Target, a bacterial CooT family nickel-binding protein: MCQSNAYLLDSSGDEKLLMEDVSLITPLPDGEVELVGLFGDRLTIKAGIKEMDLLKHRIIMSGTDS

Starting antibody Fv: VH: QVQLVQSGAEVKKPGASVKVSCKASGYTFTDYYIHWVRQAPGQGLEWMGWINTDSGNTNYAQKFQGRVTMTRDTSISTAYMELSRLRSDDTAVYYCARAELPDSGYFSKYFDYWGQGTLVTVSS VL: DIQMTQSPSSLSASVGDRVTITCRASQSVVKYLNWYQQKPGKAPKLLIYAASTLQSGVPSRFSGSGSGTDFTLTISSLQPEDFATYYCQQDLLDPLTFGQGTKVEIK

This is the structural model for those sequences.
Amino acid sequence: MCQSNAYLLDSSGDEKLLMEDVSLITPLPDGEVELVGLFGDRLTIKAGIKEMDLLKHRIIMSGTDS
Amino acid sequence: QVQLVQSGAEVKKPGASVKVSCKASGYTFTDYYIHWVRQAPGQGLEWMGWINTDSGNTNYAQKFQGRVTMTRDTSISTAYMELSRLRSDDTAVYYCARAELPDSGYFSKYFDYWGQGTLVTVSS
Amino acid sequence: DIQMTQSPSSLSASVGDRVTITCRASQSVVKYLNWYQQKPGKAPKLLIYAASTLQSGVPSRFSGSGSGTDFTLTISSLQPEDFATYYCQQDLLDPLTFGQGTKVEIK
């Protein structure tokens, strides 16, 4: 089973890997999001979802202005 | 061997402009960003911005927006940083440094090679 | 913007000591954290990138660890040439930001 990878898009248009094989994405207050990986690893970051391309297994995040 | 060679020290009066050059050799110039980082005497490092040497696109730290211009000339593998309306707290060593442009895959903006630094002194 | 705070600001140590420098980010930078060494009058030199990856040509006594917000640079046995100022830097998001530096001095 292939899960999607989450990437952070910066101001240059470049993508940085945040987490491979994301199983859960939970929006949090104050422009944050929690990512949970396939094996339970967790990451909280100031970002929101910009694009999800589920056919390509890619989730593109961008930083939130708060 | 990778090398970044900067122009020599400058002494300027308040209100003037300075243009620092950074000539690259030993690698493909357009495969790397050039970043500019400054260091006031006895102080830490302060990021000023980058130029994508391939596209010419730039991103500046907000503190310098409106005063800094970063350019490049790919025919001579040289990046430039111009800072205008100089004031005494612009006295610093100005460094150029390279960071790899993204390929397909992952990307980091760590600075593996730096220029030797250019001292700019702003005094009346 | 992501603020980077180093601790301590300075330390005195003897040759052979184990030295630990910490860096804290104001928000997660995942593993996008680099360490530099700077000697007076010289440009910074990259030691560690991606939190724990040793740059080519850097002695193995240097190591980096951590992820998220808390990172550590360790010098396992301090040598005379290691007396310098050390900076962490995040490269997750523009503006790229540095810690304020940690000066390592001979006791």

The site combines hydrophobic strand residues (L8, L17, L18, L43, I45) with a polar stretch from D10 to K16, including loop residues S11 and S12. Antibody residues are marked VH or VL and numbered sequentially along each chain; unmarked residues are the target's. All structures and binding effects here are computed, not measured.

## Variant 1

The substitutions are Y to V at VH position 33, Y to W at VH 106 and Y to F at VL 32. Respectively, these tyrosines hydrogen-bond to S12 and D14, contact L17, and lie against K16 and L17 while bonding to the L17 backbone.

Looking at this trio, the predicted verdict is strongly unfavorable. No reliable pose emerges. Lost hydroxyl groups could matter, but no substitution is isolated.

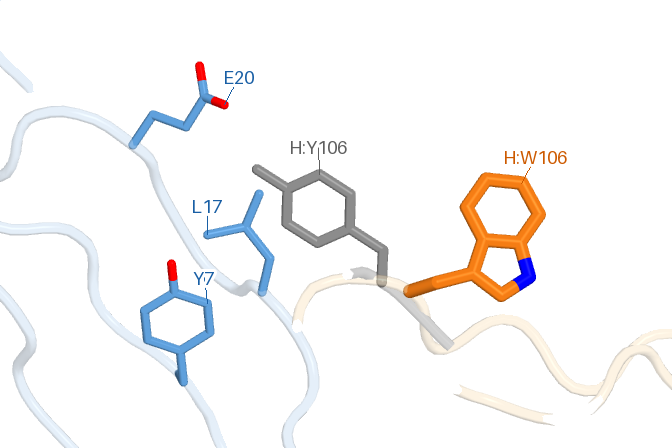
Y to W at VH 106 near Y7, L17 and E20, with the old side chain gray, the new orange and target residues blue. Dashes in these pictures mark polar contacts in a single prediction; the text goes by what most predictions agree on, which may be fewer bonds.

## Variant 2

Y to V at VH position 33 returns, with W to R at VH 50 and Y to E at VL 32. The VH residues both meet S12, while VL Y32 covers K16 and L17.

The computed outcome for target engagement is a large loss. The complex is too uncertain to interpret, though removing three aromatics plausibly costs packing.

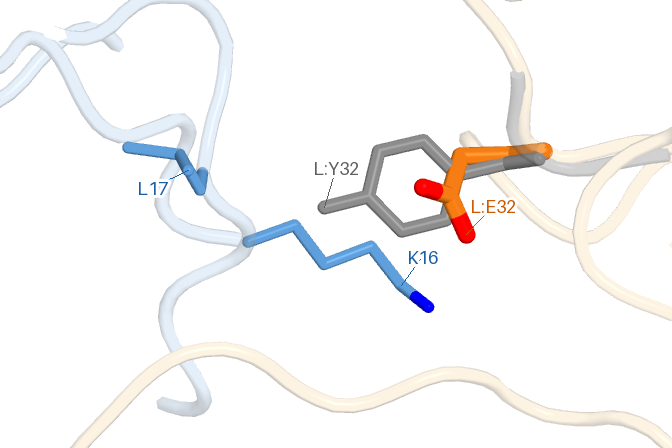
Y to E at VL 32 beside K16 and L17, laid onto the incumbent's pose.

## Variant 3

L to V at VL position 92 shortens a side chain resting on L8.

Swapping in valine is predicted to leave a much weaker binder, with no dependable docking. Since valine is also hydrophobic, leucine's reach or shape probably matters.

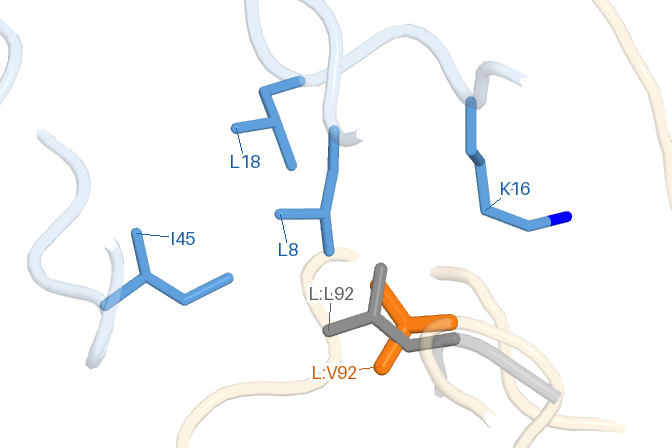
L to V at VL 92 among L8, K16, L18 and I45.

## Variant 4

Y to D at VL position 32 replaces the ring against K16 and L17.

Aspartate here sharply weakens modelled binding, and the pose is unresolved. A possible charge pair with K16 apparently cannot replace tyrosine's packing and hydrogen bonding.

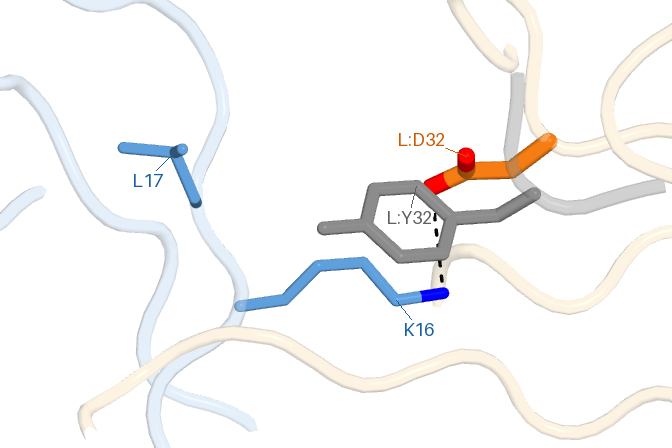
Y to D at VL 32 beside K16 and L17.

## Variant 5

Q to V at VL position 27 alters the residue lying against K46.

Were the Fv to take on this valine, the expected result would be a loss of binding. No trustworthy pose results; perhaps valine is too short to follow the lysine.

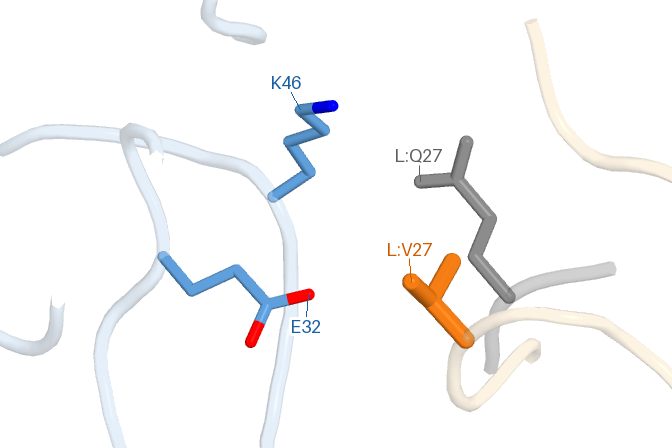
Q to V at VL 27 near E32 and K46.

## Variant 6

This combines F to S at VH position 107, S to L at VL 28 and V to P at VL 30. The phenylalanine contacts D14 and K16, the serine grazes L43 through I45, and the valine sits on L43.

The predicted verdict on this set is heavily unfavorable. Proline might distort CDR-L1, but without a credible pose the cause stays open.

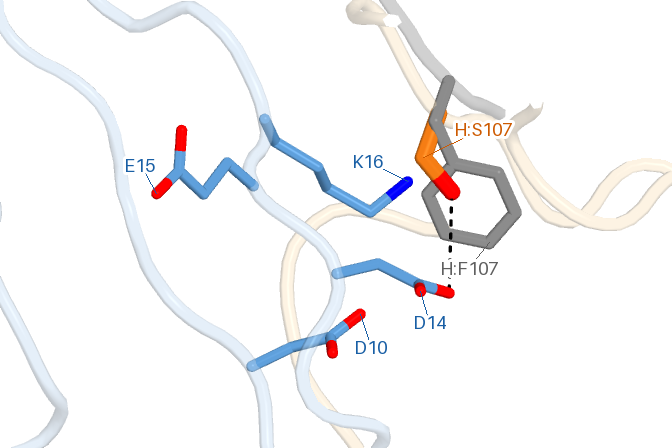
F to S at VH 107 near D10, D14, E15 and K16.

## Variant 7

F to S at VH position 107, over D14 and K16, now accompanies G to D at VH 105 and S to R at VH 108, whose original residues brush E15 and K16 respectively.

The computed outcome is essentially no change, so the incumbent stays. VH S107 contacts D14 and pairs with E15 backbone to backbone, and VH K109 gains a hydrogen bond to S12. The new charged residues make little contact. The phenyl ring seems dispensable in this combination.

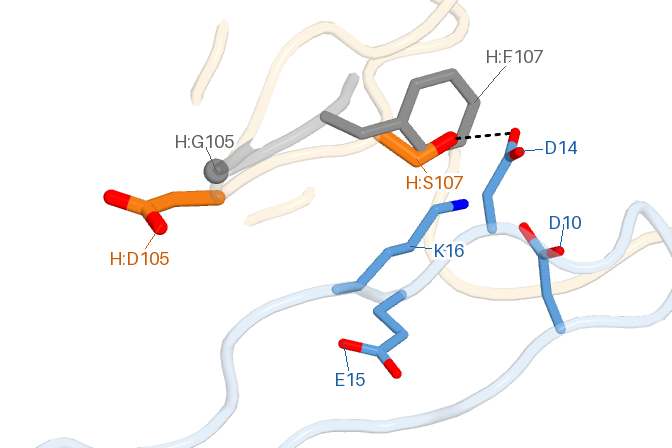
F to S at VH 107 and G to D at VH 105 near D14, E15 and K16.

## Variant 8

Q to Y at VL position 27 puts a ring where glutamine meets K46.

Swapping in tyrosine leaves a weaker predicted binder. The K46 contact survives and VH K109 bonds to S12, but VH F107 loses its packing against D14 and K16. The bulkier residue may shift the whole Fv.

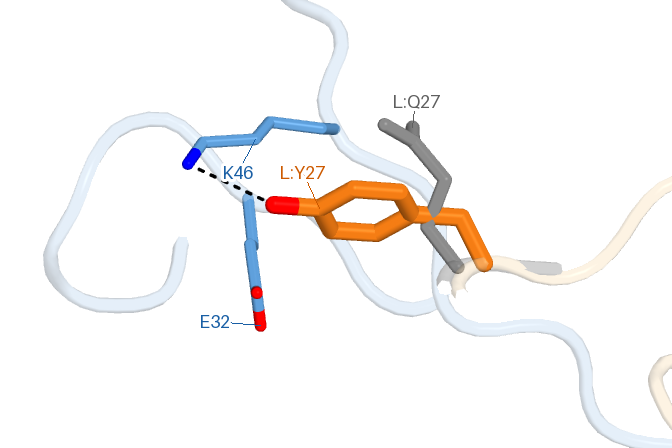
Q to Y at VL 27 near E32 and K46.

## Variant 9

Here we have Y to I at VH position 106, S to Q at VH 108 and L to Q at VL 92. The originals respectively rest on L17, skim K16 and contact L8.

Together they greatly weaken computed binding, leaving no convincing pose. Polar glutamine beside L8 is a reasonable suspect, given variant 3, but is not tested alone.

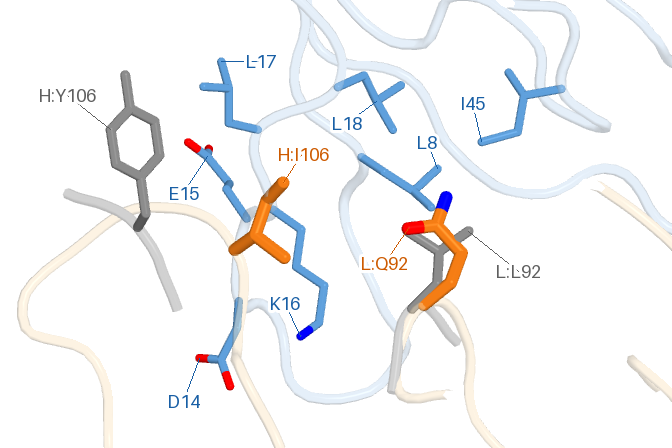
Y to I at VH 106 and L to Q at VL 92 near L8, K16 and L17, laid onto the incumbent's pose.

## Variant 10

Y to H at VH position 106 and F to D at VH 107 change rings contacting L17, D14 and K16. D to V at VL 91 replaces a salt-bridge partner of K16.

Were the Fv to adopt these, binding would be expected to fall. Its placement is uncertain, though an aspartate near D14 could be repelled.

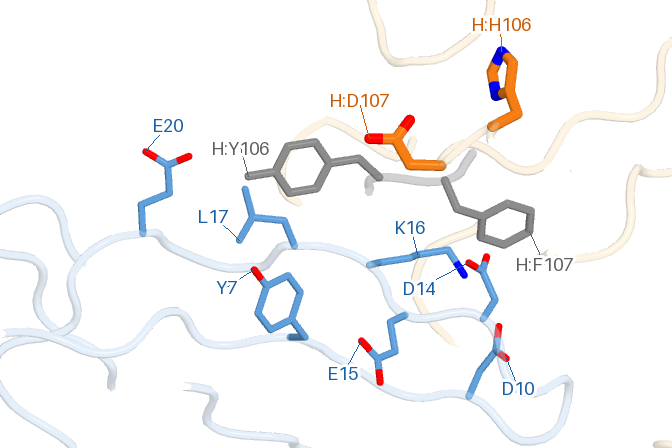
F to D at VH 107 and Y to H at VH 106 along D14 through L17.

## Variant 11

The substitutions are P to D at VH position 102, G to P at VH 105 and L to F at VL 93. Beforehand, proline contacts D14, glycine grazes E15 and leucine meets L8.

Looking at these three, the predicted verdict is strongly favorable, and this becomes the incumbent. VH P105 packs against L17 and hydrogen-bonds to it backbone to backbone, while VL F93 reaches both L8 and I45. VH D102 has no lasting contact, and VL D91 loses its salt bridge. Proline may stiffen CDR-H3 against the strand, although the credit cannot be divided.

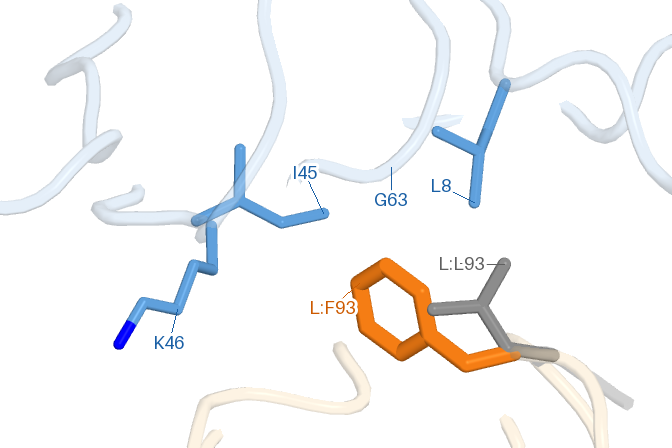
L to F at VL 93 near L8, I45, K46 and G63.

## Variant 12

A to L at VH position 99 and L to T at VH 101 change residues with little or no contact. F to L at VL 93 reverts the ring against L8 and I45.

The modelled outcome is an improvement, and all three carry forward. VH L99 only skims S12, VH T101 skims D14, and VL L93 keeps L8. The VL D91 salt bridge returns, while VH Y33, W50 and N59 lose contacts around S11 to D14. These mixed changes do not clearly explain the gain.

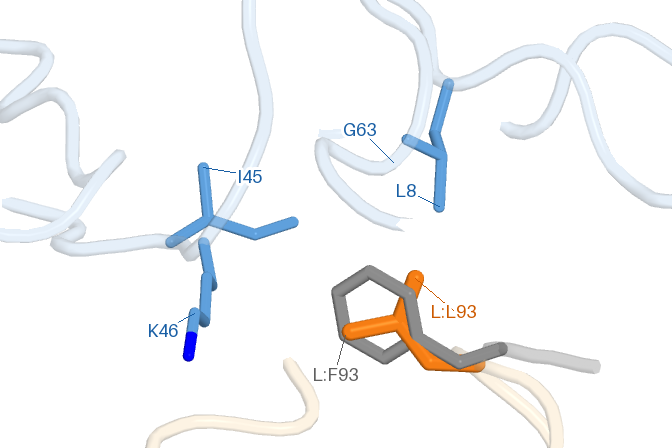
F to L at VL 93 near L8, I45, K46 and G63.

## Variant 13

P to G at VH position 105 and Y to R at VH 106 replace partners of L17, while L to F at VL 92 enlarges a partner of L8.

Swapping these in is predicted to leave a far weaker binder. VL F92 adds L18 and I45, but both VH residues now merely graze the target. Losing the packing and backbone bond at L17 probably outweighs any benefit.

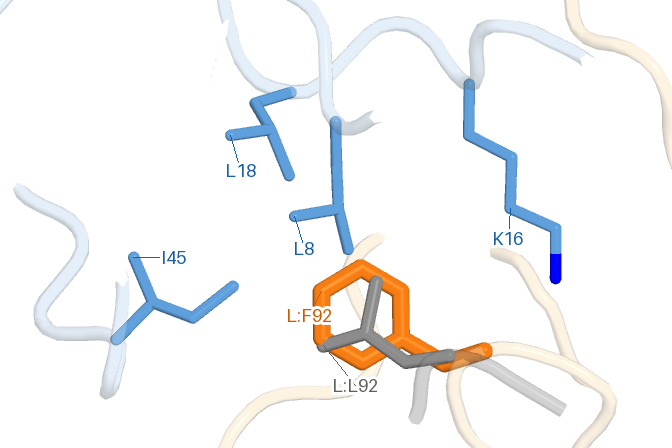
L to F at VL 92 among L8, K16, L18 and I45.

## Variant 14

VH takes N to S at position 57, L to A at 99 and K to N at 109. The asparagine has no stable contact, the leucine brushes S12, and the lysine forms salt bridges with D10 and D14.

This set severely weakens computed binding. VH N109 manages a hydrogen bond to D10, and VH F107 loses its hold on D14 through K16, despite gains around S11 and S12. The missing positive charge is the likeliest cause.

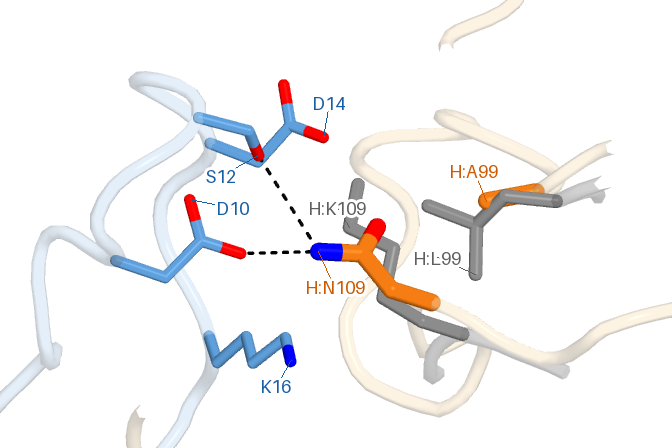
K to N at VH 109 and L to A at VH 99 near D10, S12, D14 and K16.

## Variant 15

F to H at VH position 107 joins S to Y at VH 108 and D to H at VL 94. The originals respectively span D14 through K16, graze K16 and hydrogen-bond to S11.

Were the Fv to take these on, the predicted result would be a large loss. VH H107 retreats to E15, VH Y108 makes no persistent contact, and VL H94 keeps the S11 bond. VL D91 loses its K16 salt bridge, which may contribute.

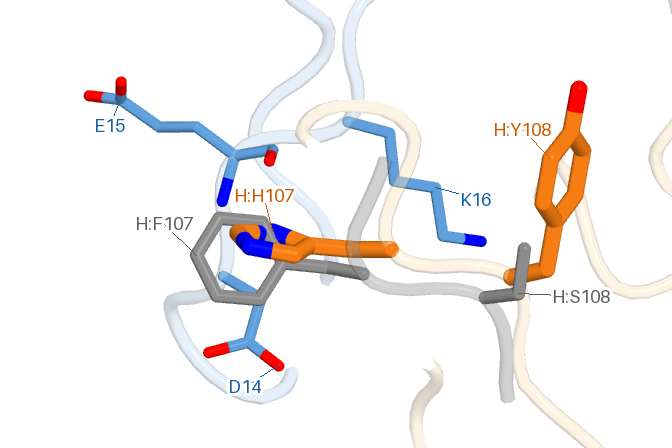
F to H at VH 107 and S to Y at VH 108 near D14, E15 and K16.

## Variant 16

S to Y at VH position 108 now comes alone, replacing the serine that brushes K16.

The computed verdict on tyrosine is favorable, making this the incumbent. It has no consistent target contact, so it probably acts through loop shape. VH W50 and K109 gain contacts with S12, and VH F107 packs against K16, although hydrogen bonds to K16 and L17 are lost. This suggests that one or both histidines drive the loss in variant 15.

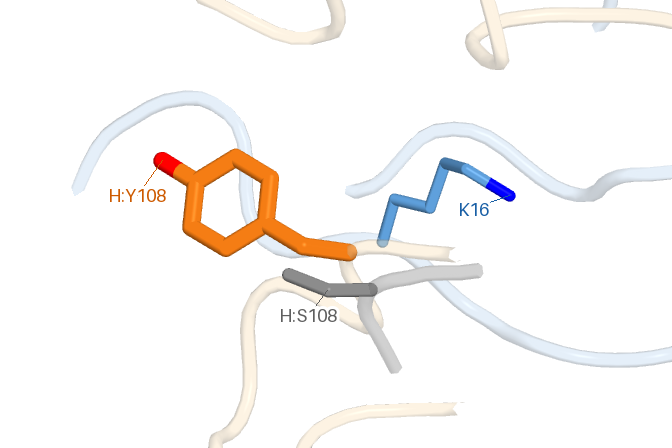
S to Y at VH 108 near K16.

## What the target wants

Variant 16 is the best overall, with far better predicted binding than the start and a confidently modelled interface: VH: QVQLVQSGAEVKKPGASVKVSCKASGYTFTDYYIHWVRQAPGQGLEWMGWINTDSGNTNYAQKFQGRVTMTRDTSISTAYMELSRLRSDDTAVYYCARLETDDSPYFYKYFDYWGQGTLVTVSS VL: DIQMTQSPSSLSASVGDRVTITCRASQSVVKYLNWYQQKPGKAPKLLIYAASTLQSGVPSRFSGSGSGTDFTLTISSLQPEDFATYYCQQDLLDPLTFGQGTKVEIK

Its net substitutions are all in CDR-H3: A to L at position 99, L to T at 101, P to D at 102, G to P at 105 and S to Y at 108.

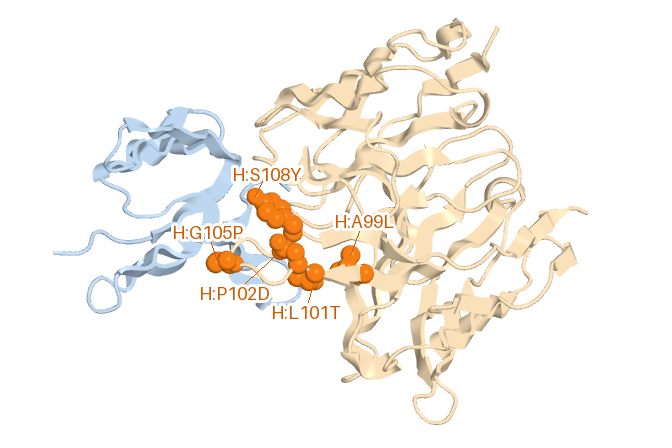
The final complex, with the target pale blue, the Fv pale orange and side chains that differ from the start as orange spheres.

The predictions favor a CDR-H3 lying along D14 to L17, with VH P105 and Y106 against L17 and a positive VH K109 by D10 and D14. VH F107 adds packing, though serine is tolerated in one combination, and VH Y108 appears to help indirectly. VH Y33 and W50 supply aromatic cover for the serine loop, while VH N59 and VL D94 hydrogen-bond to S11.

On VL, single substitutions support keeping leucine at 92 against L8, tyrosine at 32 against K16 and glutamine at 27 against K46. The predictions argue against shortening VL 92, making VL 32 acidic, or putting valine or tyrosine at VL 27. Less directly, they also discourage stripping the L17 contacts or neutralizing VH 109.